Client: What is the target, and where does the binder sit?

Consultant: It is a DUF2286 domain-containing protein from Ignisphaera, possibly just one domain. The site spans a face of strands, neighbouring loops and part of a helix. The binding labels here come from evaluating interfaces in predicted structures, so structures and outcomes alike are computed, not measured.

Client: The target sequence is MSREWIDRLKKVFEELGISYEIEEAVRIHINDMIVQISEGGEGEMNVSISVALPSSEVSVDDVSKYARDIEKAFNLAARLNRGELLYELDTSLPSYPTLYITRVYRDKDALVNDLINALRSVVHGSTVSSH

The starting binder, a nanobody, is EVQLVESGGGLVQAGGSLRLSCAASGSTFGHLAMRWYRQAPGKQRELVASILVGGTTTYVDSVKGRFTISRDNAENTLYLQMNSLKPEDTAVYYCWDLVVFDGKREYWGQGTQVTVSS

Backbone model:
Amino acid sequence: MSREWIDRLKKVFEELGISYEIEEAVRIHINDMIVQISEGGEGEMNVSISVALPSSEVSVDDVSKYARDIEKAFNLAARLNRGELLYELDTSLPSYPTLYITRVYRDKDALVNDLINALRSVVHGSTVSSH
Amino acid sequence: EVQLVESGGGLVQAGGSLRLSCAASGSTFGHLAMRWYRQAPGKQRELVASILVGGTTTYVDSVKGRFTISRDNAENTLYLQMNSLKPEDTAVYYCWDLVVFDGKREYWGQGTQVTVSS
């Protein structure tokens, strides 16, 4: 796995106080989201955002708590606008649906630059809320 | 592979308090959601509380204001602080964990007994 793009991201994670793990891929926690950054086939780079969706067990009064992070997930993905956009809805456990939003880049530097800018906006821009 | 081990259950008088813990083995950053469920004798297992990786919580109405779910992501540990306990809170309490970017998606603990005497 290339170390250069990881090293650039690690500096930003540490600056912003983002918790991360590095094994086969880089995984980070942002709000209620888990984001994975990985190398794909044929020189591709992937940023995959996972976010919980409300299940049938979540009360109507608590649904808005999910909506805020779902909106942030779409905003993060929108900021990665030079990558191909893919959606996967995982309902294999219907009481625990999960949305994956993946951006696929063919240029590592573009991904790293876009991701750094997106992270700076999402972490510090948490006051941009949907009422 | 994640294993979940609950502890902290026991016998307590009504009005008392208990703190449950659930230790998750493994070092993955994939614990998207963790929950406490409970099952009273002869009843279906029911959700008690849920917490997302970033700290967003939800509760079933019967425990709101009395129970507090929390998690320590650095230690992979889930907690349930139970205050003002009632006999109807008597149940086996189960830890549950949803793991993303993993082949096996959900994990269950084996449970810890909570008994509230009147």

Numbering is sequential along each chain, with no antibody scheme, and all mutations are in the binder. What about proline in place of Ser27, serine in place of Gly30 and aspartate in place of Gly54?

Consultant: Predicted affinity decreases sharply, and no reliable pose emerges. The Gly54 backbone hydrogen-bonds to target Asn31 and Asp32, so an acid there may be repelled. The other two positions only graze the target, but could alter CDR1's shape.

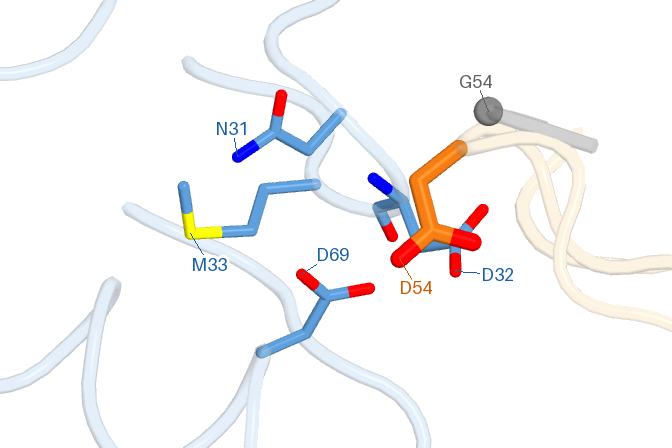
Aspartate in place of Gly54, overlaid on the earlier pose near target Asn31 and Asp32, with the old side chain gray, the new one orange and target residues blue. In every panel, a dashed line is a polar contact in that particular model; the text follows the consensus of the predictions, so the two can differ.

Client: And isoleucine in place of Val53, glutamate in place of Gly54 and arginine in place of Phe101?

Consultant: There is a large decrease in predicted affinity, again without a dependable pose. Phe101 in CDR3 lies against target Ile34, Gln36, Ser48, Ser50 and Tyr100, an uncharged patch that probably suits arginine poorly. Either CDR2 mutation could also contribute.

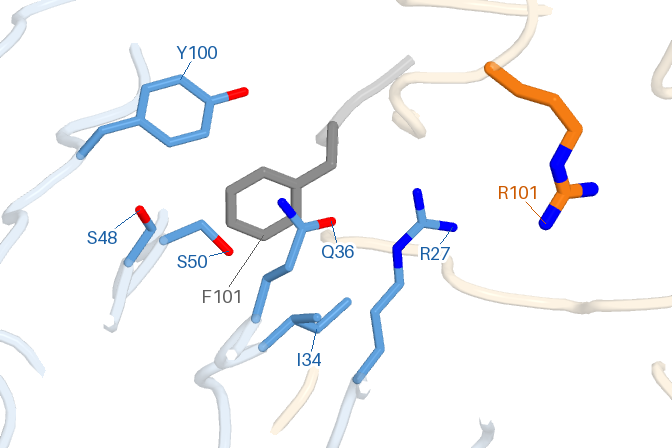
Arginine in place of Phe101, overlaid on the earlier pose near target Ile34 and Tyr100.

Client: Tyrosine in place of Leu52, alanine in place of Val53 and tryptophan in place of Phe101?

Consultant: Predicted affinity increases, making this the incumbent, the best design so far and the base for further variants. Tyr52 reaches target Lys65 and Tyr96 and hydrogen-bonds to Tyr66, which leucine only touched. Ala53 keeps valine's contacts and adds a backbone bond to target His29. Trp101 loses phenylalanine's packing, so CDR2 is the likelier source of the gain.

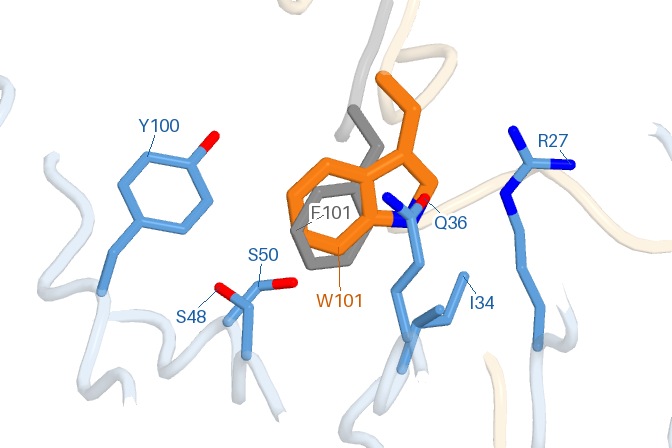
Tryptophan in place of Phe101, with target Arg27, Ile34 and Tyr100.

Client: Glutamine in place of Ser27 and phenylalanine in place of Leu98?

Consultant: Predicted affinity decreases steeply, leaving no trustworthy pose. Ser27 hydrogen-bonds to target Glu21 in the incumbent, while Leu98 rests against target Leu93 and Tyr96. A ring may crowd that spot, though the mutations cannot be separated.

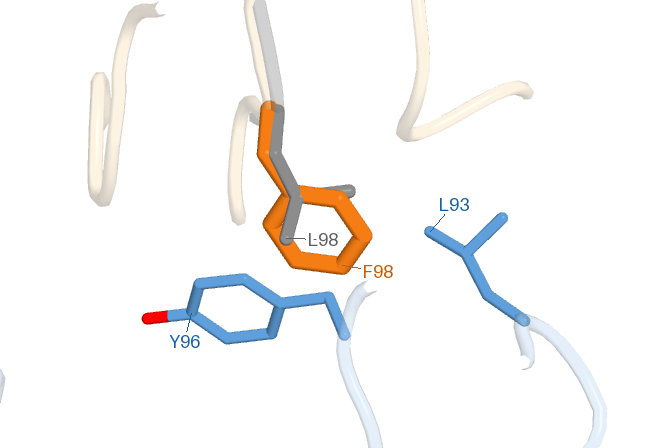
Phenylalanine in place of Leu98, overlaid on the earlier pose beside target Leu93 and Tyr96.

Client: Tryptophan in place of Phe29 and serine in place of Leu32?

Consultant: This pair increases predicted affinity and becomes the incumbent. Trp29 covers the same target stretches, Ser19 to Glu21 and Arg27 to His29, and adds a hydrogen bond to Ser19. Ser32 gives up target Ile34 but stays against Tyr96, while binder Val100 gains a backbone bond to target Tyr100. Either mutation may be responsible.

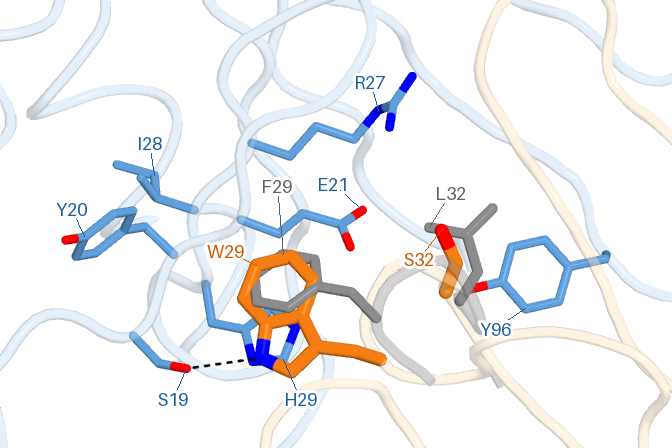
Tryptophan in place of Phe29 and serine in place of Leu32, with target Ser19, His29 and Tyr96.

Client: Asparagine in place of Ser27 and tryptophan in place of Ser32?

Consultant: Predicted affinity decreases. Asn27 makes no lasting contact. Trp32 spreads beyond target Tyr96 to Ile34, Ser50, Thr98 and Tyr100, but the hydrogen bonds just gained by binder Trp29 and Val100 disappear. Its bulk may unseat its neighbours.

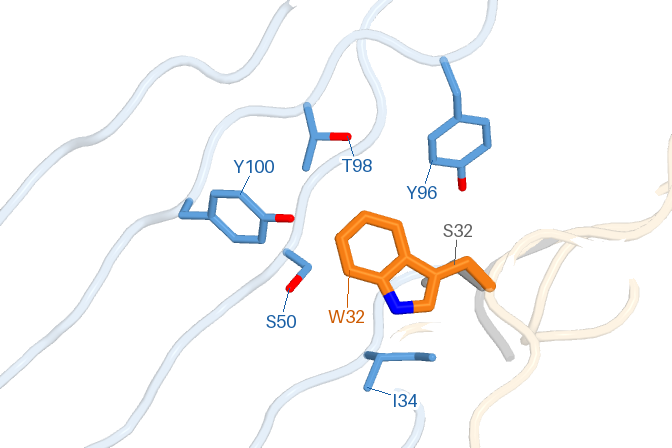
Tryptophan in place of Ser32, with target Ile34, Tyr96 and Tyr100.

Client: Isoleucine in place of Gly30, glutamate in place of Gly54 and histidine in place of Gly55?

Consultant: The result is a decrease in predicted affinity. Ile30 adds packing around target Tyr20 and Ile28, but binder Trp29 loses Arg27 and Ile28. Glu54 hydrogen-bonds to target His29, while His55 drops glycine's backbone bond to Asp32. These loops may depend on glycine's small size and flexibility.

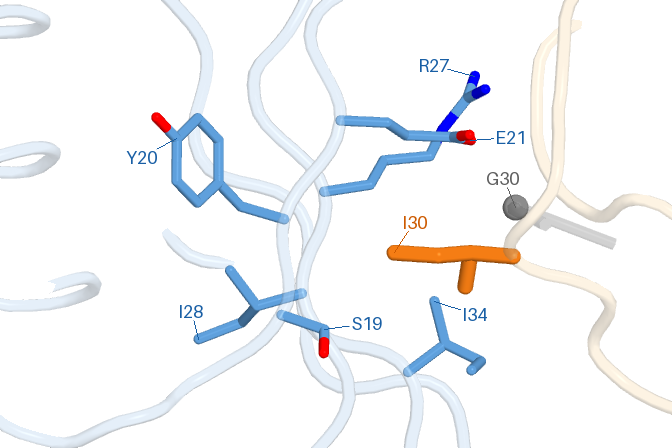
Isoleucine in place of Gly30, with target Tyr20, Glu21 and Ile28.

Client: Histidine in place of Gly30, valine in place of Tyr52 and glycine in place of Thr56?

Consultant: Predicted affinity decreases greatly, and the pose becomes uncertain. Valine cannot reproduce Tyr52's hydrogen bond to target Tyr66, and glycine lacks the hydroxyl that Thr56 offers target Asp32 and Arg68. CDR2 plausibly loses its grip, though His30 may also interfere.

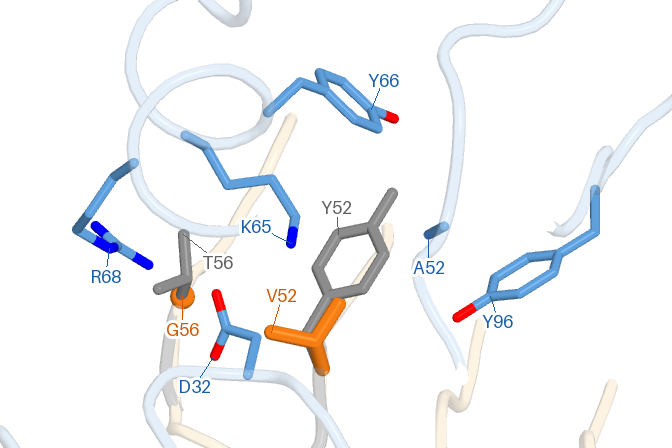
Valine in place of Tyr52 and glycine in place of Thr56, overlaid on the earlier pose near target Asp32, Tyr66 and Arg68.

Client: Lysine in place of Trp29 and aspartate in place of Tyr52?

Consultant: Predicted affinity decreases heavily, with no credible pose. Two well-packed rings give way to charges, lysine near target Arg27 and aspartate near target Asp32. Lost packing and repulsion are both possible causes.

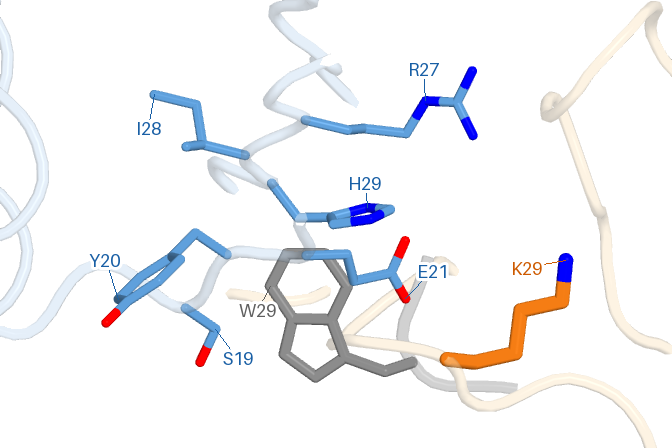
Lysine in place of Trp29, with target Glu21, Arg27 and His29.

Client: Alanine in place of Gly30 and phenylalanine in place of Ala53?

Consultant: A large decrease in predicted affinity follows. Ala30 has no stable partner, and Phe53 touches target His29 but loses Asp32 and the backbone bond to His29. Binder Trp29 also sheds contacts, suggesting there is little spare room here.

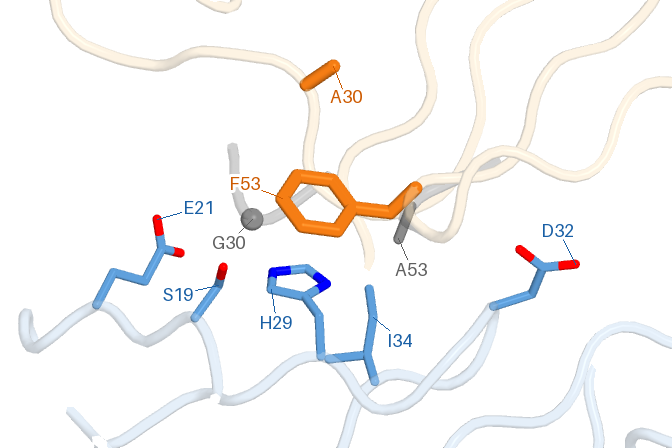
Phenylalanine in place of Ala53 and alanine in place of Gly30, with target Glu21, His29 and Asp32.

Client: Valine in place of Leu98 and phenylalanine in place of Trp101?

Consultant: Predicted affinity increases, and this is the new incumbent. Val98 keeps leucine's contact with target Tyr96. The restored Phe101 regains target Ser48, Ser50 and Tyr100, so the smaller ring appears to fit better, though its effect is not isolated. Binder Asp102 gains a salt bridge to target Arg27, and Ser32 a hydrogen bond to target Tyr96.

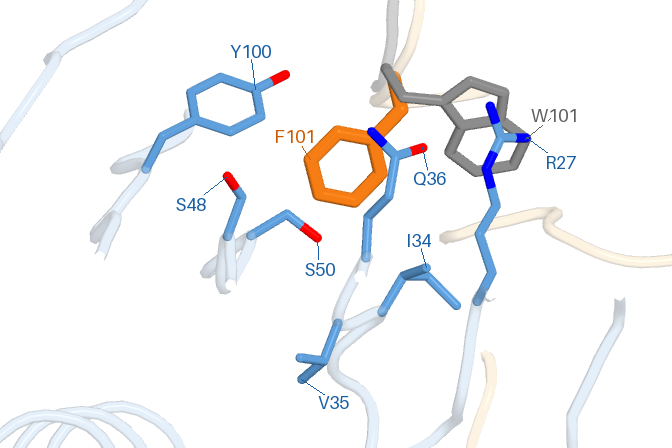
Phenylalanine in place of Trp101, with target Ile34, Ser48, Ser50 and Tyr100.

Client: Glutamine in place of Arg35 and methionine in place of Ala53?

Consultant: Predicted affinity is essentially unchanged, so the incumbent stays. Gln35 keeps the hydrogen bond to target Ser95's backbone but loses the Glu57 salt bridge and Tyr96 packing. Met53 only brushes target His29 and Asp32. That salt bridge looks dispensable, unless new contacts elsewhere compensate.

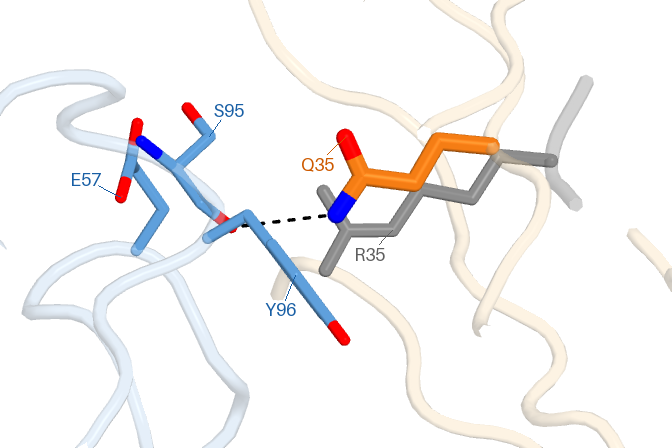
Glutamine in place of Arg35, with target Glu57, Ser95 and Tyr96.

Client: Histidine in place of Arg35 and isoleucine in place of Lys104?

Consultant: Predicted affinity decreases sharply, and the pose shifts. His35 retains only target Tyr96. Ile104 still touches target Asp90, Leu93 and Thr98, but lacks lysine's salt bridge to Asp90 and hydrogen bonds to Thr98 and the nearby backbone. Since glutamine was tolerated at 35, losing the lysine is the likelier cause.

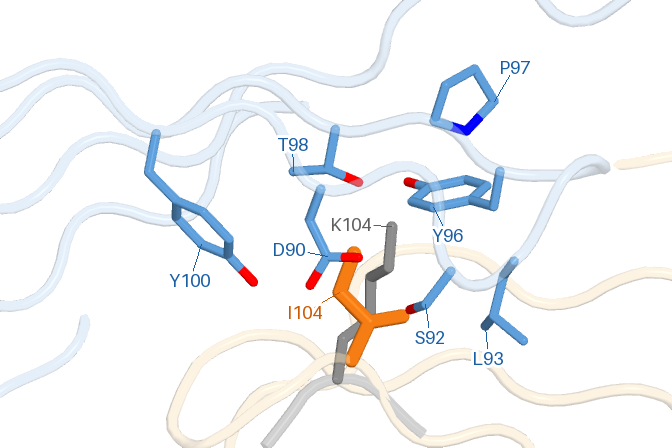
Isoleucine in place of Lys104, with target Asp90, Leu93 and Thr98.

Client: Glutamate in place of Tyr52 and arginine in place of Thr56?

Consultant: The pair greatly decreases predicted affinity. Arg56 forms salt bridges with target Asp32 and Asp69, but Glu52 loses Lys65 and the Tyr66 hydrogen bond, despite gaining one to Tyr96. Setting an acid against target Asp32 may outweigh those new bonds.

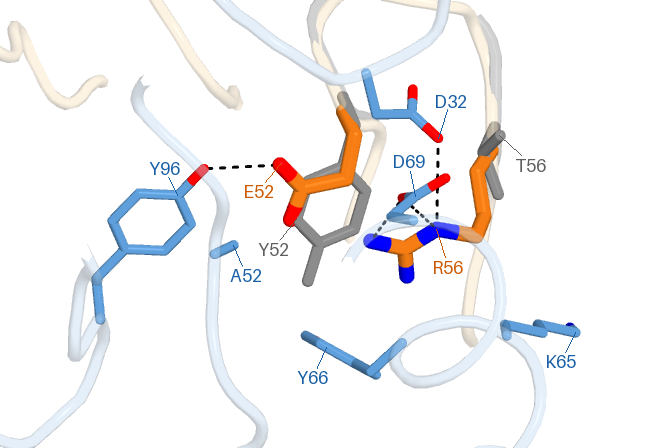
Glutamate in place of Tyr52 and arginine in place of Thr56, with target Asp32, Tyr66 and Asp69.

Client: Histidine in place of Ser27, alanine in place of Val100 and arginine in place of Asp102?

Consultant: Predicted affinity decreases. His27 remains peripheral. Ala100 keeps target Ile34 but loses Ser50 and Tyr100. Arg102 pairs with target Glu21 and Glu23, yet sits near Arg27, aspartate's former partner. Thinner packing and repulsion could both matter.

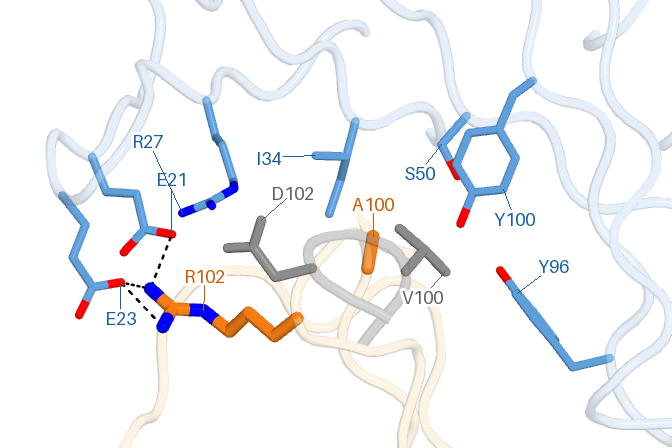
Alanine in place of Val100 and arginine in place of Asp102, with target Glu21, Glu23, Arg27 and Ile34.

Client: Phenylalanine in place of Trp29 and phenylalanine in place of Lys104?

Consultant: Together they decrease predicted affinity. Phe29 covers the same target residues as tryptophan, whereas Phe104 holds none of lysine's contacts around target Asp90. That again points toward the lysine.

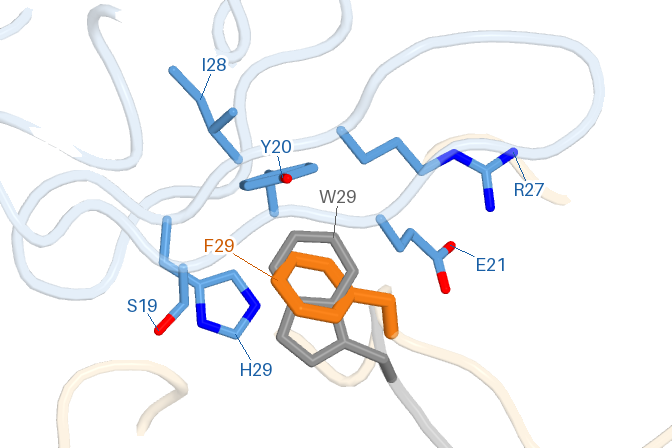
Phenylalanine in place of Trp29, with target Tyr20, Arg27 and His29.

Client: Tyrosine in place of Trp29, tyrosine in place of Ser32 and phenylalanine in place of Tyr52?

Consultant: Here predicted affinity decreases. Tyr29 moves toward target Glu23 and Ala25, leaving Tyr20 and His29. Tyr32 trades target Tyr96 for Ile34, and Phe52, lacking a hydroxyl, loses the Tyr66 bond as well as Tyr96 packing. Weaker hold on Tyr96 may be part of the cost.

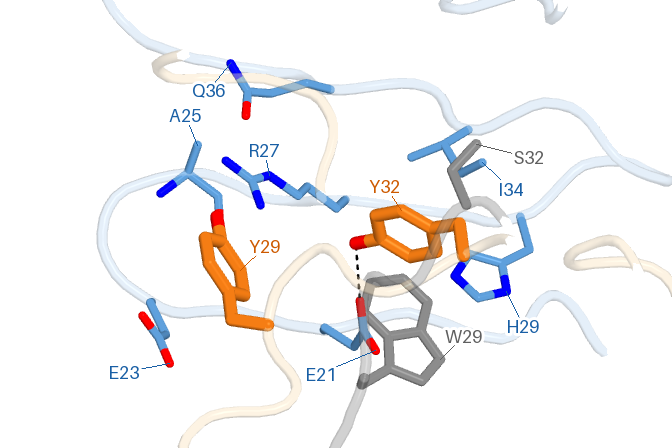
Tyrosine in place of Trp29 and of Ser32, with the old binder overlaid on the new pose near target Glu23, Ala25 and Ile34.

Client: Histidine in place of Ala53 and tyrosine in place of Phe101?

Consultant: Predicted affinity decreases. Tyr101 keeps phenylalanine's packing and adds hydrogen bonds to target Ile34, Ser48 and Ser50. His53, however, loses target Asp32, and binder Thr56 loses its backbone bond there. The histidine may be responsible, or burying a hydroxyl may cost more than its bonds repay.

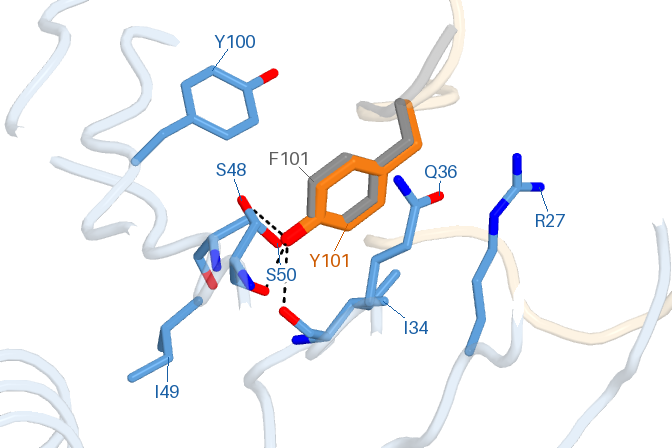
Tyrosine in place of Phe101, with target Ile34, Ser48 and Ser50.

Client: Which design is best overall?

Consultant: The incumbent carrying Trp29, Ser32, Tyr52, Ala53 and Val98, with the original Phe101 restored. Its predicted affinity is far above the start's, and its interface is modelled with confidence. Its sequence is EVQLVESGGGLVQAGGSLRLSCAASGSTWGHSAMRWYRQAPGKQRELVASIYAGGTTTYVDSVKGRFTISRDNAENTLYLQMNSLKPEDTAVYYCWDVVVFDGKREYWGQGTQVTVSS

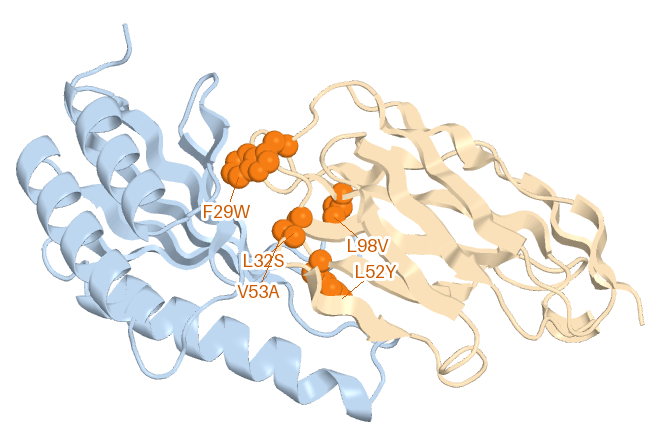
The final complex, with the target pale blue, the binder pale orange and side chains that differ from the start as orange spheres.

Client: What does this target want from a binder?

Consultant: The predictions favor three aromatic anchors: tryptophan at 29 across target Tyr20 and His29, tyrosine at 52 bonding to target Tyr66, and phenylalanine at 101 against target Ile34 and Tyr100. They favor compact neighbours, namely Ser32, Ala53, Val98 and Val100, and glycines at 30, 54 and 55. Binder Thr56 bonds to target Asp32, Asp102 pairs with target Arg27, and Lys104 with target Asp90.

They disfavor charges at the aromatic anchors, rings at 32, 53 or 98, acids at 54 and hydrophobic replacements for Lys104. Because the mutations came in groups, each preference is an inference, and extra contacts often fail to raise predicted affinity when existing ones are disturbed.